The starting design is a nanobody (VHH) set against helices and loops of methylated-DNA--protein-cysteine methyltransferase, a DNA repair protein, from Candidatus Dojkabacteria. All structures and binding outcomes here are computed predictions, not measurements.

Target sequence: MSTASDAVFRSLRLVPKGRVVTYGQLASASGIKSARAVGRILHNNPNIETNPCHRVVFADGSLSESFAFGGFEAQYELLRSEGVFFSKNKVDLKISGYHFREVDGSPLS

Starting binder: QVQLQESGGGLVQAGGSLRLSCAASGSISPFNMAGWYRQAPGKQREFVAISAAGTEAYAGSVKGRFTISRDNAKNTVYLQMNSLEPEDTAVYYCNVYVTTDEYWGQGTQVTVSA

Computed backbone of the complex, before any changes:
């Protein structure tokens, strides 16, 4: 696994059940410049049990049709079961969004 | 080289119960993700249940009646089906991921008579 992949999965493991982050948030937290590069890394996720890639959504809260572990429906049902709140088939990021923290507890921009 | 063996299907009257099992052979790793799908005649295969990332999720039509569980020591996933309805009649397929490799069972017929 590449150094970029390790960074992405390390950040992803911080996202708790019931919360989601966007590809852009995950890119920022991981020191990766491109949300598309994050998407490619997540698509090759070796283990959803340790790396909860289903908790990553688009900036508008929409889900991926190409989600690696069962597509849109699997991602949707997993997130719903975890308590993620949906409005009009998109995750409500105000209610269910997660914000990474810096070492001192400040939000990571 | 993982092979899946489904069992537990059959004919049952409406309101009855069945327990499906899907056991993997040729693999010593626990399932990364395990799930059940079904296909009724003339319809597309549809999602029934999954177990992944410490979570279980269900299609709306089976929620509250079906329970997915798994025994990682035996590399087996189960589907307990209660309060069966004729509309549950289908071939049921288990689907598992071992690391990134996807595997499907051959299917087991479930028939629910009125």
């Amino acid at each position: 696994m590449s150094t970029a992949s390790d960074a992405v999965f390390r950040s992803l493991r911080l996202v708790p059940k019931g919360r989601v982050v966007t590809y852009g948030q995950l890119a920022s937290a991981s020191g990766i410049k491109s949300a598309r590069a994050v998407g490619r890394i997540l698509h090759n996720n070796p283990n959803i049990e340790t790396n909860p890639c289903h908790r990553v959504v688009f900036a508008d809260g929409s889900l991926s049709e190409s989600f690696a572990f069962g597509g849109f429906e699997a991602q949707y049902e997993l997130l719903r079961s975890e308590g993620v709140f949906f409005s009009k088939n998109k995750v409500d990021l105000k209610i269910s969004g997660y914000h990474f923290r810096e070492v001192d507890g400040s939000p990571l921009s | 080289q993982v092979q899946l063996q489904e069992s537990g299907g059959g004919l049952v009257q409406a309101g009855g119960s069945l327990r499906l099992s899907c056991a993997a052979s040729g693999s010593i790793s626990p399932f990364n993700m395990a799930g059940w799908y079904r296909q009724a005649p003339g319809k597309q295969r549809e999602f029934v249940a999954i177990s992944a990332a410490g979570t279980e999720a269900y299609a709306g039509s089976v929620k509250g009646r079906f329970t997915i569980s798994r025994d990682n020591a035996k590399n087996t996933v189960y589907l307990q089906m209660n309060s069966l309805e004729p509309e549950d009649t289908a071939v049921y397929y288990c689907n598992v991921y071992v690391t990134t490799d996807e595997y499907w069972g051959q299917g087991t017929q479930v028939t629910v008579s009125a």

Numbering is sequential along each chain, not by an antibody scheme. The binder's CDR2 lies across target Ile48, Ala74, Glu77 and Leu78, while framework Phe47 rests against target Glu73 and Glu77. In CDR1, Asn32 hydrogen-bonds to the backbone of a target loop. Binder Met33 and Tyr97 both meet target Phe69.

## Trial 1: Gly54→Arg

Does the Gly54→Arg variant retain less affinity than the starting design?

Prediction: No, it retains about the same, and the start remains the running best.

In CDR2, the backbone of Gly54 hydrogen-bonds to target Lys17 and Glu49. Arginine keeps the Glu49 bond and leans against that residue but loses Lys17, while binder Asn32 gains a bond to the backbone of target Asn45. These changes may cancel out.

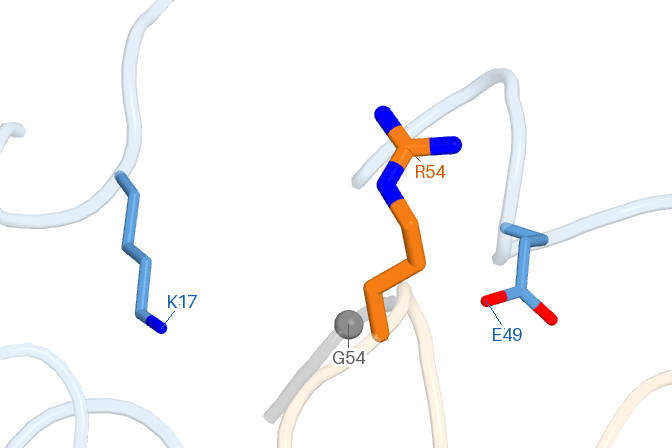
Gly54→Arg with target Lys17 and Glu49; close-ups show the old side chain in gray, the new in orange and target residues in blue. The close-ups each come from a single predicted structure, whose polar contacts are dashed; the discussion ignores those that don't recur across predictions.

## Trial 2: Phe31→Thr + Tyr97→Gln

Does Phe31→Thr + Tyr97→Gln improve complementarity at the interface?

Prediction: No, binding worsens greatly, and both replacements are dropped.

Phe31 in CDR1 has no consistent target contact, whereas Tyr97 in CDR3 touches target Phe69 and hydrogen-bonds to the backbone of target Ala68. The variant cannot be placed reliably. Lost aromatic packing is a plausible cause, but neither replacement is tested alone.

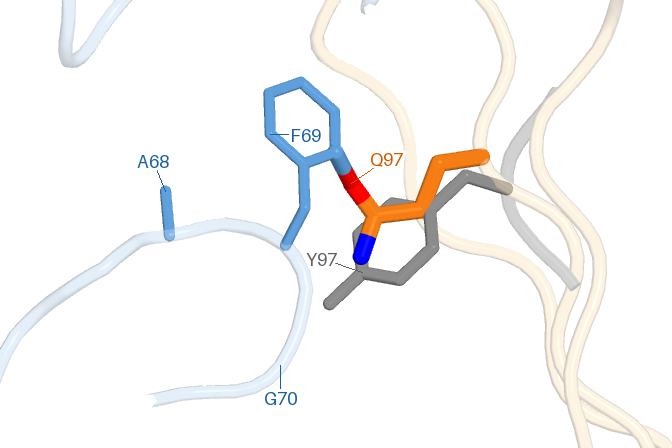
Tyr97→Gln with target Ala68, Phe69 and Gly70.

## Trial 3: Ala57→Lys

Is Ala57→Lys likely to harm binding?

Prediction: Yes, it is likely very harmful, so alanine stays.

Ala57 in CDR2 sits against target Glu77. Lysine offers an opposite charge, yet no dependable binding arrangement emerges. There may be too little room for a long side chain.

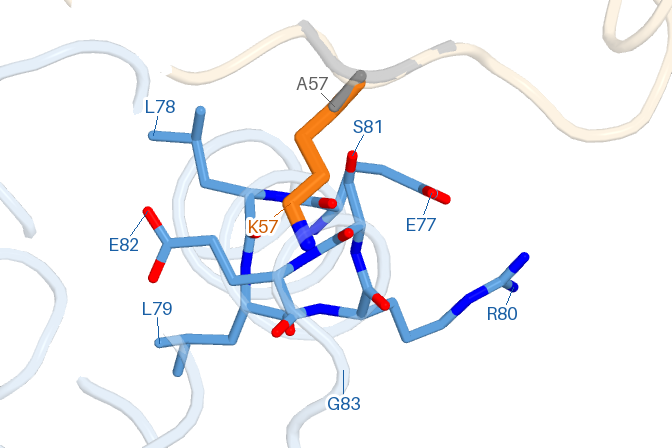
Ala57→Lys laid onto the earlier design's pose, with target Glu77 through Gly83.

## Trial 4: Met33→Gln

What is the expected effect of Met33→Gln on binding?

Prediction: It is expected to diminish binding sharply, and is discarded.

Met33 in CDR1 lies against target Phe69; with glutamine, the binder's placement becomes uncertain. Though similar in length, a polar amide probably suits that aromatic ring less than methionine's nonpolar thioether.

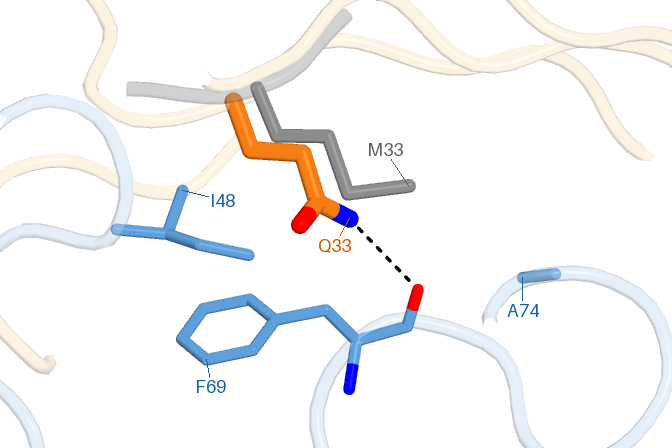
Met33→Gln with target Ile48, Phe69 and Ala74.

## Trial 5: Ala53→Gly

If you tried Ala53→Gly, what outcome for binding would you anticipate?

Prediction: An improvement, making this the running best.

Ala53 in CDR2 touches target Ile48 and bonds through its backbone to target Glu49. Glycine only grazes Glu49, which also loses its bond to binder Gly54 and its salt bridge to binder Arg70. In exchange, binder Met33 reaches target Ile48, and binder Asn32 bonds to the backbone of target Asn45. Removing the methyl group may let CDR1 settle closer.

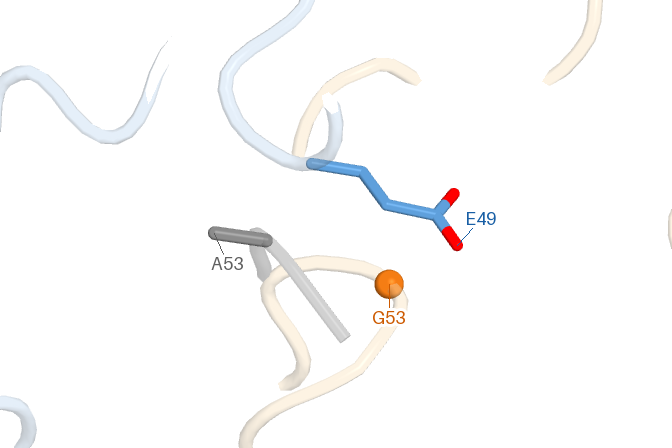
Ala53→Gly with target Glu49, the old binder laid onto the new pose.

## Trial 6: Asn32→Ser + Thr99→Leu

Does the Asn32→Ser + Thr99→Leu variant retain less affinity than the running best?

Prediction: Yes, far less, and neither replacement is kept.

Binder Asn32 hydrogen-bonds to the backbone of target Asn45, Pro46 and Ile48, while Thr99 in CDR3 merely brushes the target. The variant finds no convincing fit. Serine may be too short to maintain those bonds, though the bulkier leucine could also contribute.

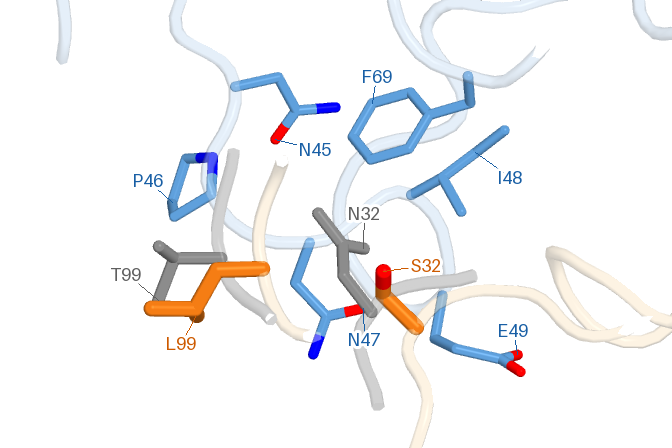
Asn32→Ser + Thr99→Leu with target Asn45 through Glu49 and Phe69.

## Trial 7: Thr100→Ser

Does Thr100→Ser improve the fit with the target?

Prediction: No, binding worsens, and the running best stands.

Either side chain at this CDR3 position touches target Asn44. Elsewhere, binder Met33 loses target Ile48, and binder Glu56 loses its backbone bond to target Ser81. Threonine's branching may steady the loop, but the local contacts do not explain the decline.

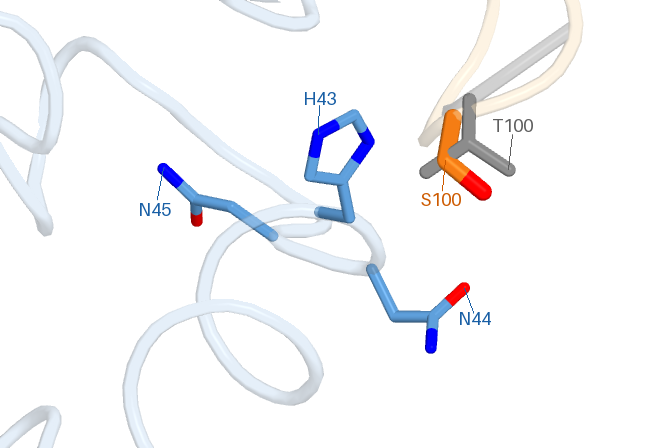
Thr100→Ser with target His43, Asn44 and Asn45.

## Trial 8: Asn32→Leu

Is Asn32→Leu likely to be harmful to binding?

Prediction: Yes, likely severely so, and asparagine stays.

Leucine is roughly asparagine's size, but its side chain cannot hydrogen-bond to the target loop's backbone. No reliable complex emerges, suggesting that this running best depends on those polar contacts.

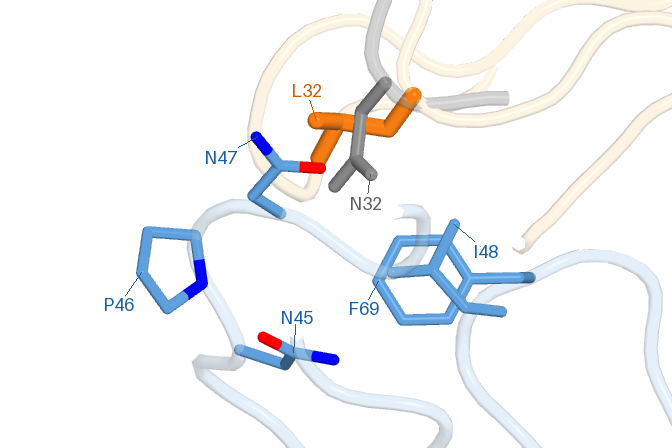
Asn32→Leu with target Asn45 through Ile48 and Phe69.

## Trial 9: Gly53→Asn

In short, what effect should Gly53→Asn have on binding?

Prediction: It is expected to diminish binding, so glycine stays.

Where glycine hardly meets the target, asparagine hydrogen-bonds to target Ile48, Glu49 and Arg55 and touches target His54. Binder Arg70 regains its salt bridge, but binder Asn32 loses its bond to target Asn45. Extra contacts here may come at the expense of CDR1's fit.

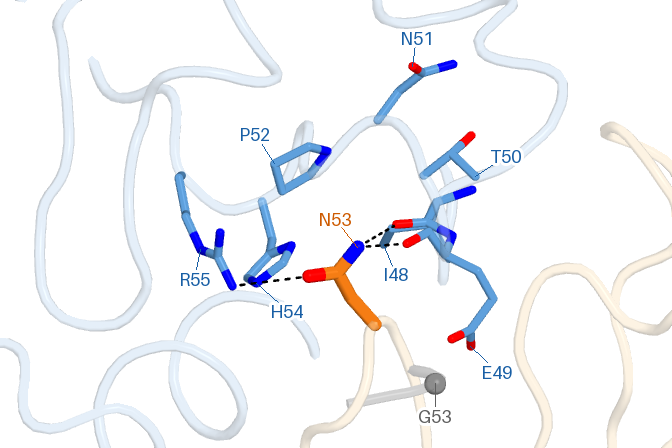
Gly53→Asn with target Ile48, Glu49, His54 and Arg55, the old binder laid onto the new pose.

## Trial 10: Gly54→Thr

What would you anticipate for binding if you tried Gly54→Thr?

Prediction: An improvement, and Thr54 joins Gly53 in the running best.

Threonine keeps glycine's backbone bond to target Lys17 and adds one from its hydroxyl, a plausible source of the gain. Binder Tyr58 also gains a backbone bond to target Arg80, while binder Tyr97 loses its bond to target Ala68.

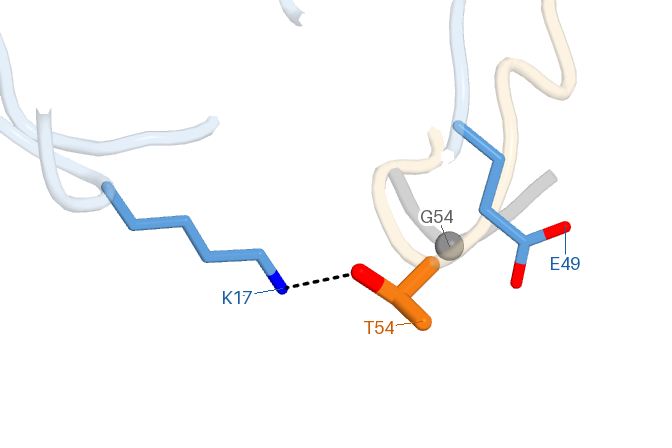
Gly54→Thr with target Lys17 and Glu49.

## Trial 11: Gly53→Arg

Does the Gly53→Arg variant hold less affinity than the running best?

Prediction: Yes, much less, and it is set aside.

Glycine skims target Glu49. Arginine could in principle pair with that acid, but the binder no longer docks convincingly. Alongside the alanine and asparagine results, this suggests that small size matters most here.

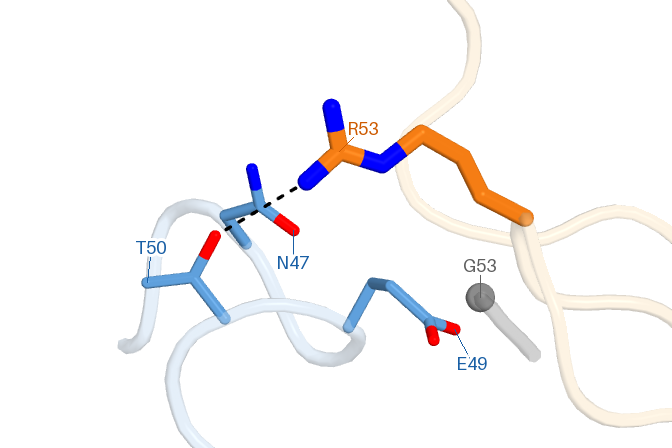
Gly53→Arg with target Asn47, Glu49 and Thr50.

## Trial 12: Ala52→Leu + Thr100→Lys

Does Ala52→Leu + Thr100→Lys improve complementarity with the target?

Prediction: Yes, binding improves, and both replacements are carried forward.

In CDR2, Leu52 keeps alanine's contacts with target Ile48 and Leu78 and also reaches Glu49. Lys100 trades threonine's packing against target Asn44 for glancing contacts with target Asn44, Asn45, Pro46 and Phe69. Binder Asn32 now hydrogen-bonds to target Asn47 instead of the loop's backbone. Leucine may fill the hydrophobic patch better, but the credit cannot be assigned to either replacement.

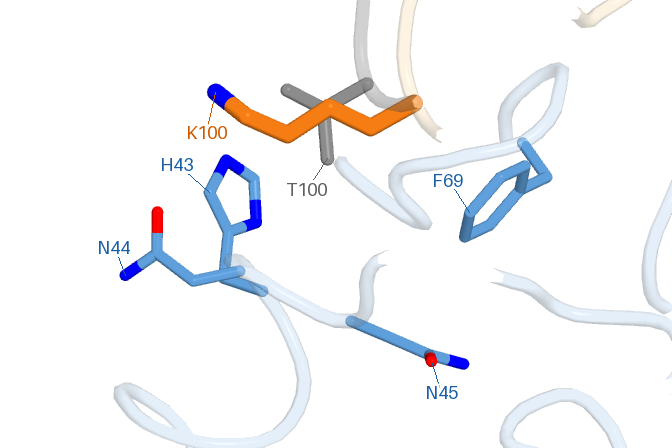
Thr100→Lys with target His43, Asn44, Asn45 and Phe69.

## Trial 13: Asn32→Ser

Is Asn32→Ser alone likely to harm binding?

Prediction: No, it is likely about neutral, and the running best is unchanged.

Serine gives up the bond to target Asn47 and only brushes that loop, while binder Leu52 gains target His54 and binder Lys100 settles against target Pro46. With its bonds to the target backbone already gone, Asn32 probably matters less than before.

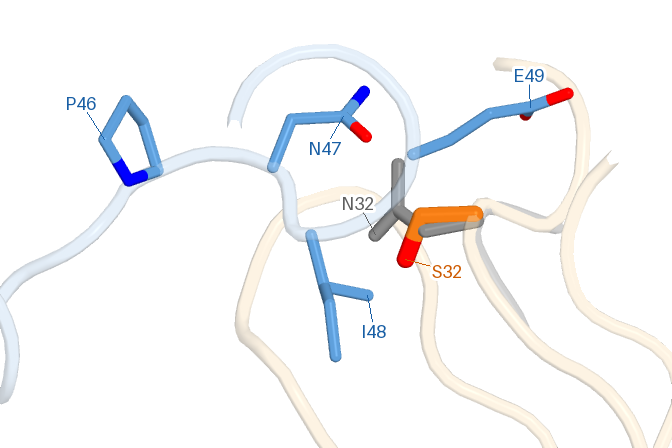
Asn32→Ser with target Pro46 through Glu49.

## Trial 14: Tyr97→Asp

Briefly, how is Tyr97→Asp expected to affect binding?

Prediction: It should diminish binding greatly, so tyrosine stays.

Tyr97 lies against target Phe69 and hydrogen-bonds to the backbone of target Gly70. Aspartate still touches Phe69 but loses the bond. Although framework Tyr37 picks up contacts with Phe69, CDR2 loses contacts with target Lys17, Ala74 and Arg80. A short, charged side chain seems a poor substitute for the ring.

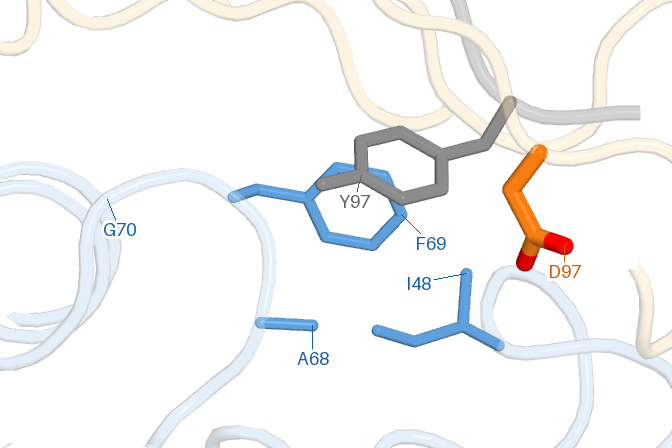
Tyr97→Asp with target Ile48, Ala68, Phe69 and Gly70.

## Trial 15: Tyr58→Leu

If you tried Tyr58→Leu, what change in binding would you anticipate?

Prediction: A steep decline, and the replacement is dropped.

Tyr58 in CDR2 bonds through its backbone to target Arg80, which leucine scarcely reaches. Binder Thr54 also loses its side-chain bond to target Lys17, and binder Asn32 shifts back to the target loop's backbone. The tyrosine ring may help indirectly, by holding CDR2 in position.

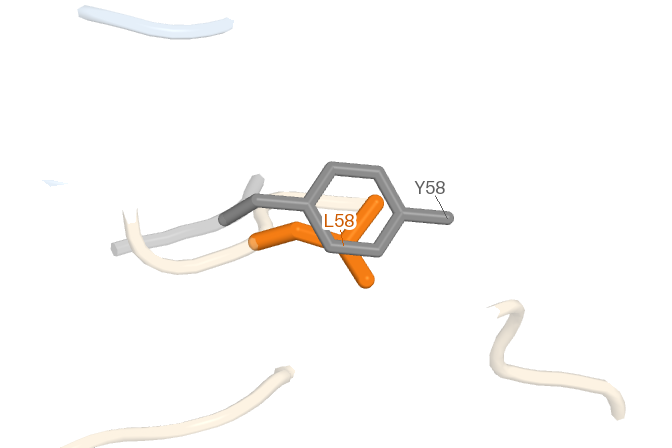
Tyr58→Leu, with no target residue close enough to be drawn.

## Trial 16: Asn32→Leu + Lys100→Gln

Does the Asn32→Leu + Lys100→Gln variant retain less affinity than the running best?

Prediction: Yes, it retains less, and neither replacement is kept.

Leu32 still touches target Asn47 but loses the hydrogen bond. Gln100 engages more closely than lysine, bonding to the backbone of target His43 and Asn45. A nonpolar leucine beside a polar residue may outweigh that gain, though the two effects cannot be separated.

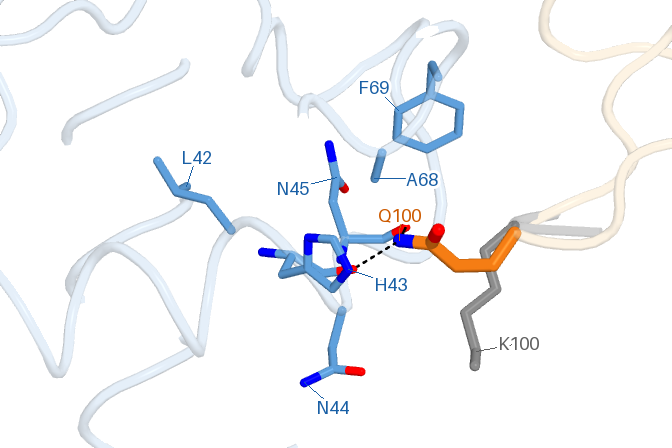
Lys100→Gln with target Leu42 through Asn45, Ala68 and Phe69.

## The overall best

The best design carries Ala52→Leu + Ala53→Gly + Gly54→Thr + Thr100→Lys. It is predicted to bind far better than the start, with a confidently modelled interface.

Final binder: QVQLQESGGGLVQAGGSLRLSCAASGSISPFNMAGWYRQAPGKQREFVAISLGTTEAYAGSVKGRFTISRDNAKNTVYLQMNSLEPEDTAVYYCNVYVTKDEYWGQGTQVTVSA

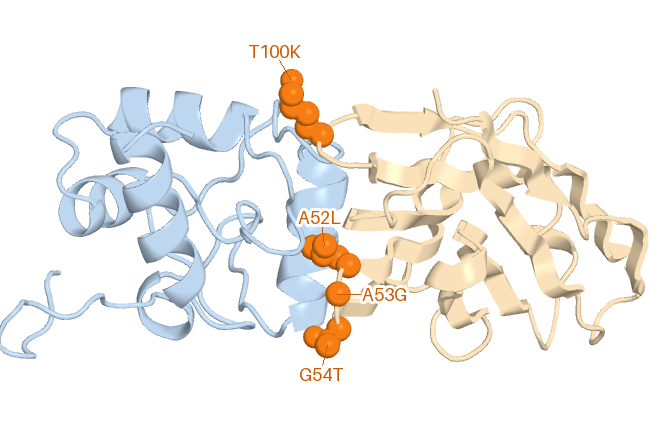
The whole final complex, with the target pale blue, the binder pale orange and side chains that differ from the start as orange spheres.

## What this target wants

The predictions favor a binder that covers the target's hydrophobic residues: nonpolar Met33 and aromatic Tyr97 against target Phe69, and aliphatic Ile50 and Leu52 across target Ile48, Ala74 and Leu78. Binder Phe47 and a small Ala57 rest against target Glu77.

Around this packing, they favor short polar side chains, with binder Thr54 bonding to target Lys17 and binder Thr55 to target Glu82. Binder position 32 suits asparagine, with serine tolerated in the final design. Glycine does best at binder position 53, and Tyr58 is worth keeping even though it bonds through its backbone. Leu52 and Lys100 are supported only as a pair.

In the binder, the predictions disfavor added bulk at 53, lysine at 57, glutamine at 33, leucine at 32 or 58, serine at 100 and loss of the ring at 97. Neither a nearby opposite charge nor extra contacts ensures a predicted gain.